# Substitutions in a nanobody modelled against a ribosomal-protein-alanine N-acetyltransferase

The target is a ribosomal-protein-alanine N-acetyltransferase from Rhizobiaceae: MAPSKAEFPTLVTERLRLREASMDDRDDFHALISIPEVTRFSNWVDAPKMAQIERSLRWMIKIFPKGTGCSWIIEDRVSGQLLGAIRFNSFDKHARCAELGYELHPSAWGKGLMSEAARAIVQCGFDVFSLNRIEAWTLPGNTASDRVLEKAGFQYEGTLRQKA

The starting binder is a 118-residue nanobody: QVQLQESGGGLVQPGGSLRLSCIASGRIDNINAMGWFRQVPGKERTFVSGIDWDEGETYYVNSVKGRFTISRDRAKNTVYLQMNSLKPEDTAVYYCAASYNFLQMRYWGQGTQVTVSS

Here is the predicted structure of the unmutated complex.
Amino acid sequence: MAPSKAEFPTLVTERLRLREASMDDRDDFHALISIPEVTRFSNWVDAPKMAQIERSLRWMIKIFPKGTGCSWIIEDRVSGQLLGAIRFNSFDKHARCAELGYELHPSAWGKGLMSEAARAIVQCGFDVFSLNRIEAWTLPGNTASDRVLEKAGFQYEGTLRQKA
Amino acid sequence: QVQLQESGGGLVQPGGSLRLSCIASGRIDNINAMGWFRQVPGKERTFVSGIDWDEGETYYVNSVKGRFTISRDRAKNTVYLQMNSLKPEDTAVYYCAASYNFLQMRYWGQGTQVTVSS
């Protein structure tokens, strides 16, 4: 009996292709994550080294066949340019709930592209992954991310606490 | 949904050693990155060391390589930071952190003070 393997749910929208990550993405993803505005609301150090990028890409690739999440590279549909990533970071299988995360290149901001991507993966989460609920978490003061989530149909439930 | 509890900080003389522990509890089955950060008053929190939970690969900032060792005990859901050859510049509040990957740390402990007196 061959191992069960679900086909990766590649999605196409008006302007975007949402596809599986590969290690060929390392240079473009490294460039994206090295932009301070992209990581401004995380407590990371300066630009990550390539080894950290490669580990993160391997994680992004691994979570779908492992059944613990799903990560998409966001491409411009015409040019094939890597614009970002969007993902279900985890599945809570008992509650049928997932946590959404994303990054977008600043050149793509203010054009409705992340909301477009978010709507597509939210629909996929309900249709393909049989989720009841999709949650997102943003740091205090990240109003651009909050607006993206609102346009994708999320209700704001508050900033997650960080215990001091 | 993940709680992190740190211990092991304290006061030590230069050249001394401390061992920090961080126990993770709650919904931890998707956690794949754990590590340590530190913060000096008036400065931003900076990365110290991390470990890939599933594969065990370790990562260090250059200033601590050869002196600090991160390890994990998967049965106890605990990460350790063995800190040897401590220097005054290692004085900081040390935070345990955990997440799904190393790109964004999602969960943080409350911090434990490490003071290396000169």
């Amino acid at each position: 009996m061959a191992p069960s393997k679900a086909e990766f749910p590649t999605l196409v929208t008006e302007r975007l292709r949402l596809r599986e990550a590969s290690m060929d993405d390392r240079d473009d993803f490294h460039a994206l994550i090295s932009i301070p505005e992209v990581t401004r609301f995380s407590n990371w150090v300066d630009a990550p080294k390539m080894a950290q990028i490669e580990r993160s890409l391997r994680w992004m690739i691994k979570i779908f066949p492992k059944g613990t999440g799903c990560s998409w590279i966001i491409e411009d549909r015409v040019s094939g340019q890597l614009l970002g990533a969007i993902r279900f970071n985890s599945f809570d299988k008992h509650a049928r709930c997932a946590e959404l995360g994303y990054e977008l290149h600043p050149s793509a901001w203010g054009k409705g592209l992340m909301s477009e991507a978010a709507r597509a993966i939210v629909q996929c989460g309900f249709d393909v992954f049989s989720l009841n609920r999709i949650e997102a978490w943003t740091l205090p003061g990240n109003t651009a991310s909050d607006r993206v989530l609102e346009k994708a149909g999320f209700q704001y439930e508050g900033t997650l606490r960080q215990k001091a | 949904q993940v709680q992190l509890q740190e211990s092991g900080g304290g006061l030590v003389q230069p050249g001394g050693s401390l061992r920090l522990s961080c126990i993770a509890s709650g919904r931890i089955d998707n956690i794949n990155a754990m590590g340590w950060f530190r913060q000096v008053p008036g400065k931003e929190r900076t990365f110290v060391s991390g470990i890939d939970w599933d594969e065990g690969e370790t990562y260090y900032v250059n200033s601590v390589k050869g002196r600090f060792t991160i390890s994990r005990d998967r049965a106890k859901n605990t990460v350790y930071l063995q800190m040897n050859s401590l220097k005054p510049e290692d004085t900081a509040v040390y935070y345990c952190a955990a997440s799904y990957n190393f790109l964004q740390m999602r969960y943080w402990g409350q911090g434990t003070q490490v003071t290396v007196s000169s």

All structures and binding effects here are computed, and would take experiments to confirm. Residues are numbered sequentially along each chain, without an antibody numbering scheme.

The site on the target combines hydrophobic helix residues (F29, I33, W59), a loop carrying S42, N43 and W44, and polar strand residues (N89, S90, D92, E99). The nanobody's CDR3 spans all three regions. Its CDR1 lies by target W59, S90 and D92, while CDR2 faces target Q52 and R55. This starting design is the current lead until a variant outranks it.

## Step 1: Q104I

Scoring Q104I suggests essentially unchanged predicted binding. Binder Q104, in CDR3, rests against target S42, and isoleucine keeps that contact while also reaching target E103. Trading an amide for hydrocarbon in these polar surroundings brings no clear gain, so glutamine stays.

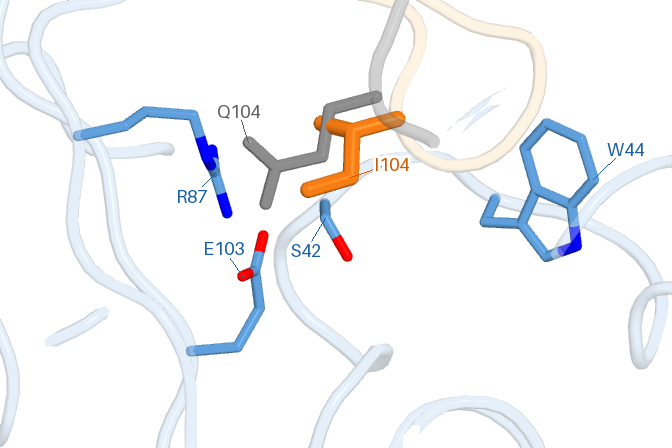
Q104I, with the old side chain in gray, the new one in orange, and target S42, W44, R87 and E103 in blue. Dashes in these pictures mark polar contacts in a single prediction; the discussion ignores those that don't recur across predictions.

## Step 2: Y107N

In silico, Y107N should lower affinity for the target. This CDR3 tyrosine only grazes target E99, and asparagine makes no lasting contact, although binder F102 gains one with target Q52. The contacts hardly explain the loss; perhaps the ring helps support the loop. Tyrosine is retained.

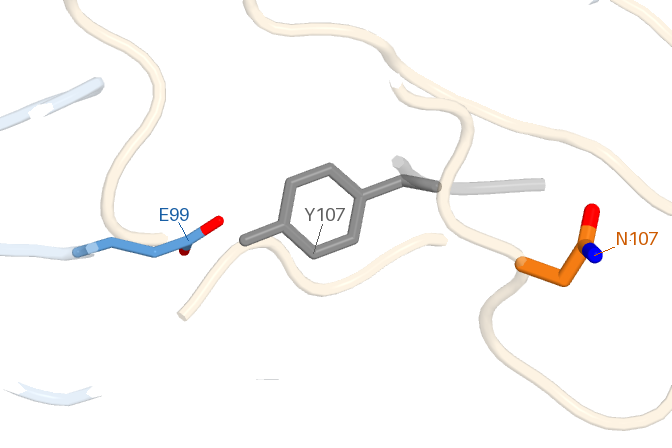
Y107N beside target E99.

## Step 3: N30T

With N30T, the modelled complex holds together about as before. Binder N30, in CDR1, leans on target S90, whereas threonine finds no stable partner. That particular contact therefore seems dispensable, but the substitution offers no advantage and is set aside.

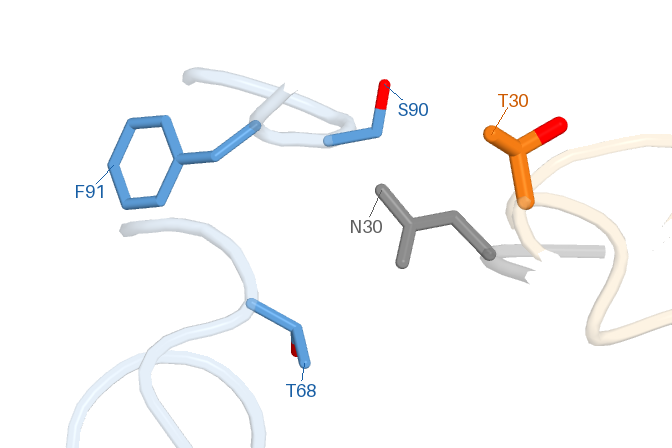
N30T near target T68, S90 and F91.

## Step 4: Y100F

Y100F appears detrimental to predicted binding. Binder Y100, in CDR3, lies against target W59, N89, S90 and E99, hydrogen bonding to E99 through its side chain and to W59 through its backbone. The variant cannot be placed reliably, so its contacts are unknown. Since phenylalanine lacks only the hydroxyl, that group probably helps seat the ring on this polar surface. The current lead keeps tyrosine.

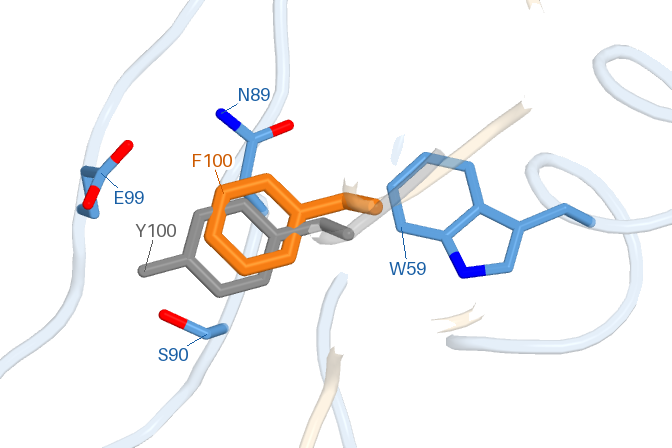
Y100F among target W59, N89, S90 and E99.

## Step 5: L103M

Computed binding to the target is preserved under L103M. At this CDR3 position, leucine and methionine both nestle against target F29, I33 and S56, while the backbone hydrogen bond moves from target W44 to S42. The largely hydrophobic patch seems to accept either nonpolar side chain, and the current lead is unchanged.

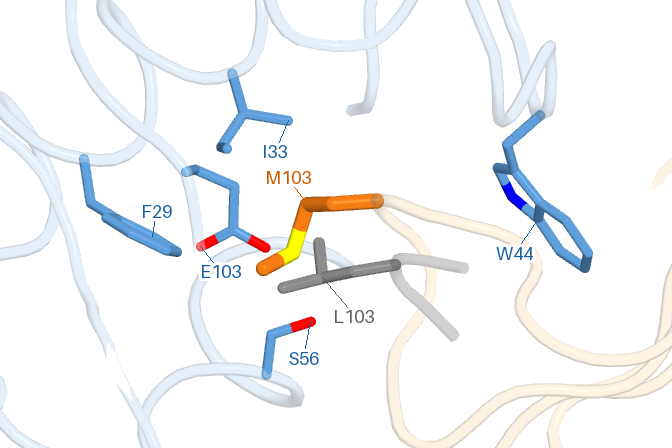
L103M with target F29, I33, W44, S56 and E103.

## Step 6: Y59N

Scoring Y59N suggests much the same predicted binding. Binder Y59, in CDR2, sits against target Q52, while the shorter asparagine merely brushes target W44, K49 and Q52. The ring's packing apparently contributes little, though nothing is gained by removing it, and it stays.

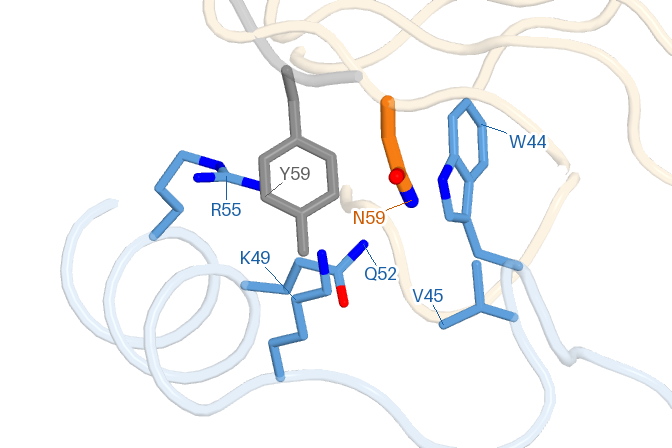
Y59N near target W44, K49, Q52 and R55.

## Step 7: N30G

N30G is expected to lower affinity for the target. Glycine gives up the contact with target S90, but so does threonine, without penalty. A likelier explanation is that glycine's extra backbone freedom loosens CDR1. The substitution is dropped.

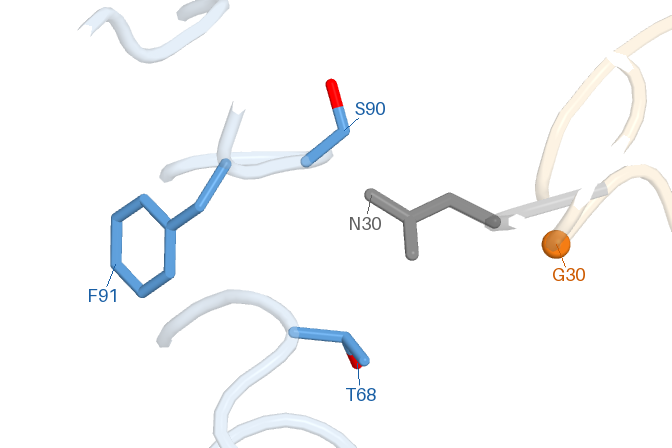
N30G beside target T68, S90 and F91.

## Step 8: Y59W

With Y59W, the complex is predicted to remain about as stable. The binder's new tryptophan lies against target R55 instead of Q52. Binder E57 also settles against target R55, and the backbone of binder M105 gains a hydrogen bond to target N43. These additions yield no net benefit, so tyrosine remains at what looks like a tolerant position.

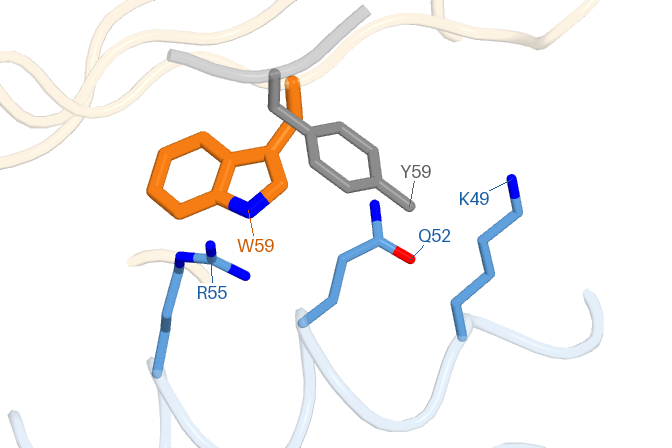
Binder Y59W with target K49, Q52 and R55.

## Step 9: N30Y

N30Y appears inconsequential for modelled binding. Tyrosine meets target S90 just as asparagine does. There seems to be room for a ring in this part of CDR1, but it finds no additional partner and is not carried forward.

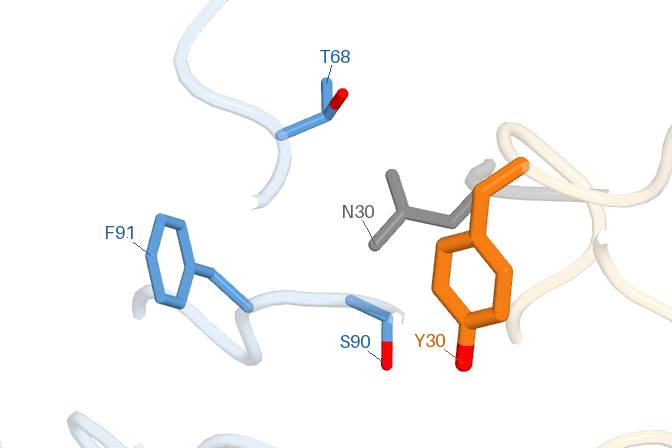
N30Y alongside target T68, S90 and F91.

## Step 10: Y107K

Predicted binding is impaired under Y107K. A lysine might seem a natural partner for target E99, which the tyrosine skims, but the variant yields no trustworthy pose in which to look for a salt bridge. With asparagine also unfavorable, CDR3 may need the aromatic ring here. The current lead stands.

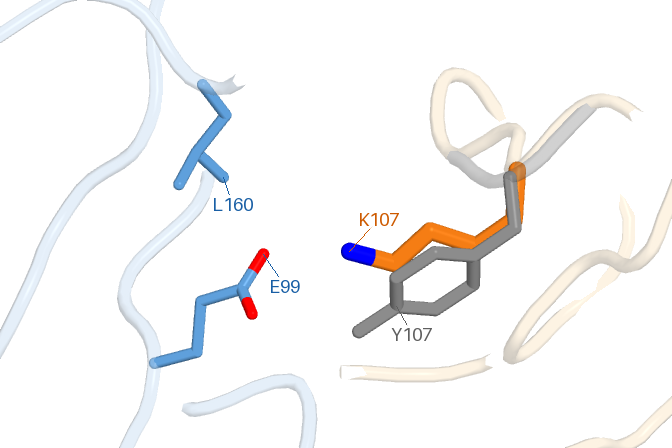
Y107K laid onto the earlier design's pose, with target E99 and L160.

## Step 11: L103Y

Scoring L103Y suggests better predicted binding. Tyrosine preserves leucine's packing against target F29 and I33, and extends to touch and hydrogen bond with target E103. It gives up the contact with target S56 and the backbone bond to target W44. Nearby, binder F102 gains target Q52, while binder N101 leaves target W59.

Tyrosine plausibly suits both halves of this pocket, offering a ring to the hydrophobic wall and a hydroxyl to the carboxylate, which neither leucine nor methionine can do. The L103Y variant becomes the current lead.

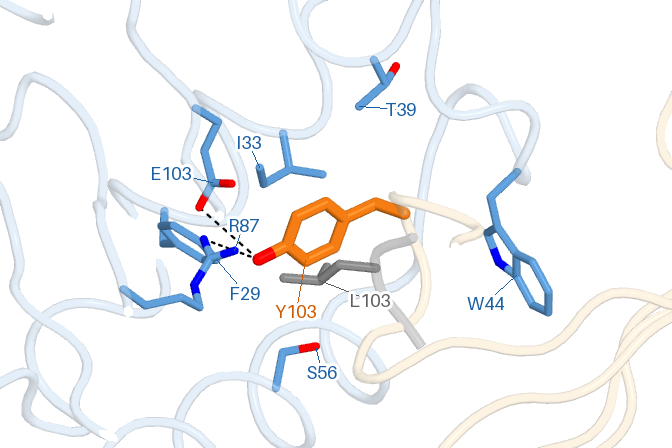
Binder L103Y among target F29, I33, W44, S56 and E103.

## Step 12: Y103N

In silico, Y103N should lower affinity sharply. Asparagine loses the packing against target F29 and I33 and the hydrogen bond to target E103, leaving only glancing contact with target T39, S42 and E103. Binder F47 and F102 also lose target V45 and Q52, respectively, although the backbone of binder Y100 regains its bond to target W59. A polar group alone seems insufficient without the length and bulk to fill the pocket. Tyrosine is kept.

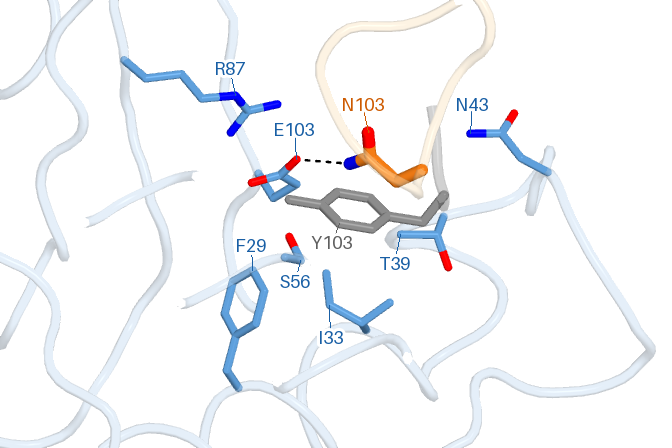
Binder Y103N with target F29, I33, T39 and E103.

## Step 13: N30K

Owing to N30K, the modelled complex weakens. In the current lead, binder N30 now hydrogen bonds to the backbone of target N89. Lysine loses that bond and scarcely reaches target T68, while binder R27 stops packing against target D92. Given that threonine and tyrosine are tolerated in the starting design, the trouble may be a long, charged side chain unsettling CDR1. Asparagine stays.

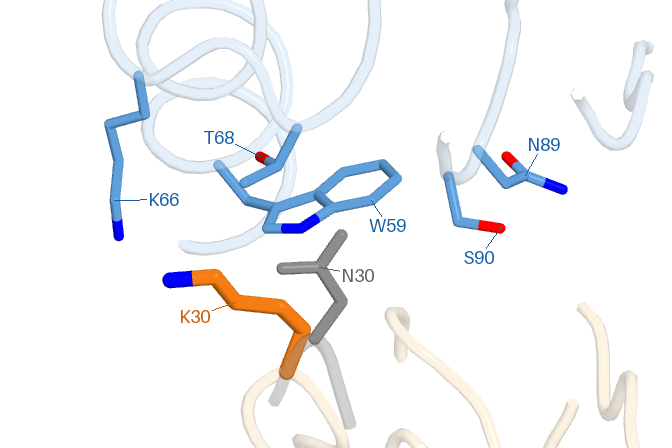
N30K near target W59, K66, T68, N89 and S90.

## Step 14: Y103R

Y103R appears detrimental to computed binding. Arginine forms a salt bridge with target E103, keeps target I33 and makes a backbone hydrogen bond to target S42, but no longer touches target F29. New CDR1 contacts, from binder D29 to target K66 and from binder N30 to target W59 and I63, do not compensate. Charge pairing is apparently a poor exchange for an aromatic ring in this pocket, so the current lead is retained.

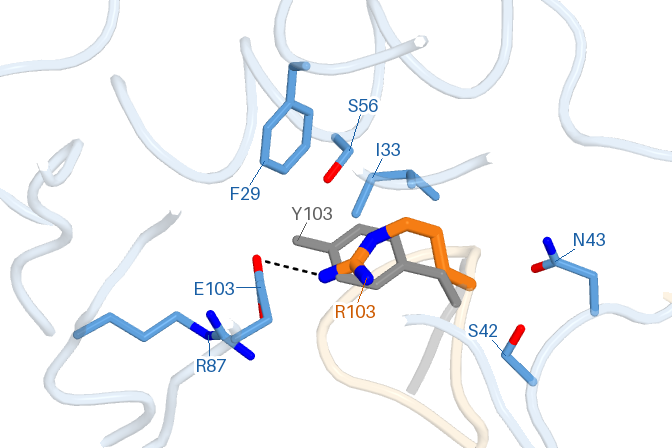
Binder Y103R among target F29, I33, S42, R87 and E103.

## Step 15: Y100W

Binding to the target is predicted to be impaired under Y100W. In the current lead, binder Y100 packs against target W59, N89 and E99. Tryptophan holds the first two but loses E99, while binder M105 gains a backbone hydrogen bond to target S42. Together with Y100F, this suggests that the site prefers tyrosine's particular shape and polar tip to aromatic surface alone. The substitution is discarded.

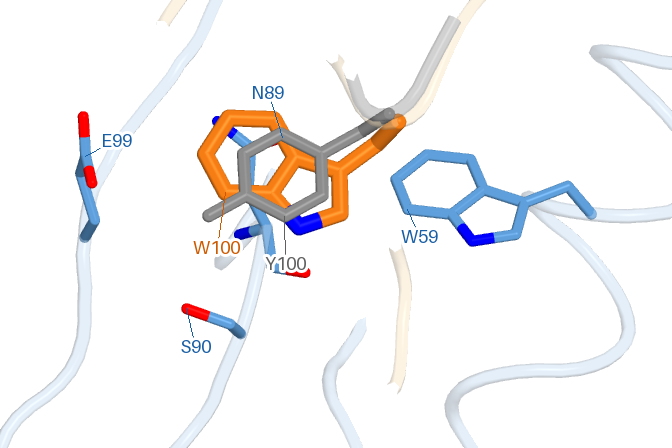
Y100W with target W59, N89, S90 and E99.

## Step 16: D52W

Scoring D52W suggests stronger predicted binding. Binder D52, in CDR2, forms a salt bridge with target R55. Tryptophan sacrifices it and instead lies against target W44, Q52 and R55, while binder F102 gains packing with target I33, P48 and I53.

An exposed salt bridge is often worth little because water competes for both charges, whereas an indole can bury a broad surface. The benefit probably reflects that burial along with the closer seating of binder F102. D52W joins L103Y in the current lead.

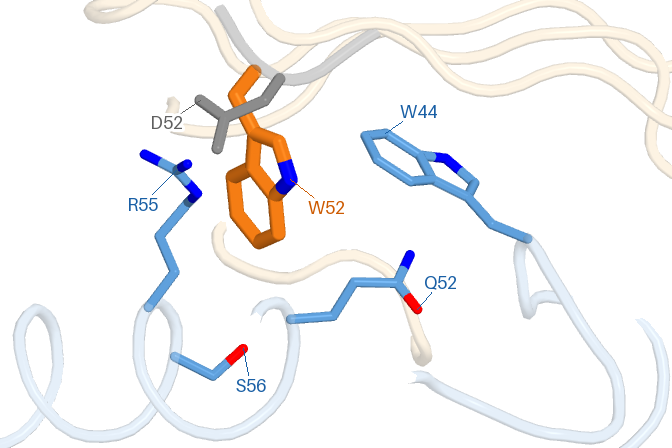
Binder D52W beside target W44, Q52, R55 and S56.

## Step 17: G50Y

In silico, G50Y should greatly lower affinity for the target. Binder G50, in CDR2, only just meets target W44; tyrosine packs against it and hydrogen bonds to target Q52. However, binder A33 loses target W44, binder F102 loses target I33, and the backbone-to-backbone bond between binder M105 and target S42 disappears. The added bulk probably displaces the target loop from a space that glycine leaves open. Glycine is kept.

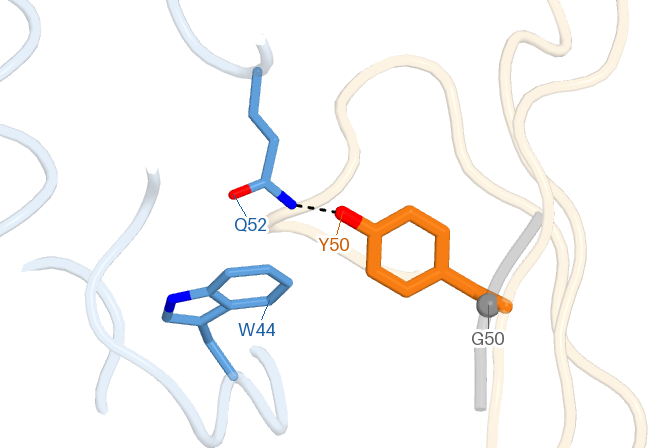
G50Y next to target W44 and Q52.

## The resulting design

The best design of the run carries D52W and L103Y: QVQLQESGGGLVQPGGSLRLSCIASGRIDNINAMGWFRQVPGKERTFVSGIWWDEGETYYVNSVKGRFTISRDRAKNTVYLQMNSLKPEDTAVYYCAASYNFYQMRYWGQGTQVTVSS

It is predicted to bind far better than the starting nanobody, with moderate confidence in the modelled interface.

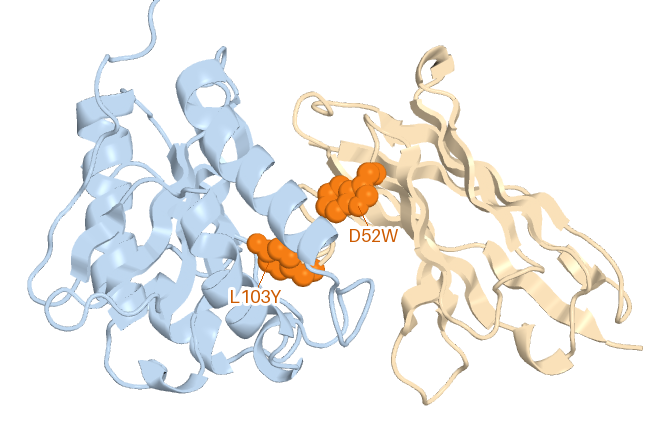
The whole final complex, with the target in pale blue, the binder in pale orange, and the D52W and L103Y side chains as orange spheres.

## What this target wants from a binder

The predictions favor an aromatic CDR3 with polar tips directed at the target's glutamates. Binder position 103 does best with tyrosine, which covers target F29 and I33 and hydrogen bonds to target E103. Leucine, methionine and arginine serve less well, and asparagine much less. Tyrosine is also preferred at binder positions 100 and 107, both of which hydrogen bond to target E99 in the final model.

Around target W44, the models favor tryptophan over aspartate at binder position 52, with glycine leaving room at position 50. Binder F102 and M105 grip the same target loop through packing and backbone bonds, and binder R27, E55, E57 and R106 supply salt bridges, although none of these is tested by substitution.

Binder positions 59 and 104 tolerate the replacements tried, and position 30 accepts threonine or tyrosine in the starting design. The predictions argue against glycine or lysine at 30, a bulky ring at 50, and giving up the aromatic packing at 52 or 103 for a salt bridge.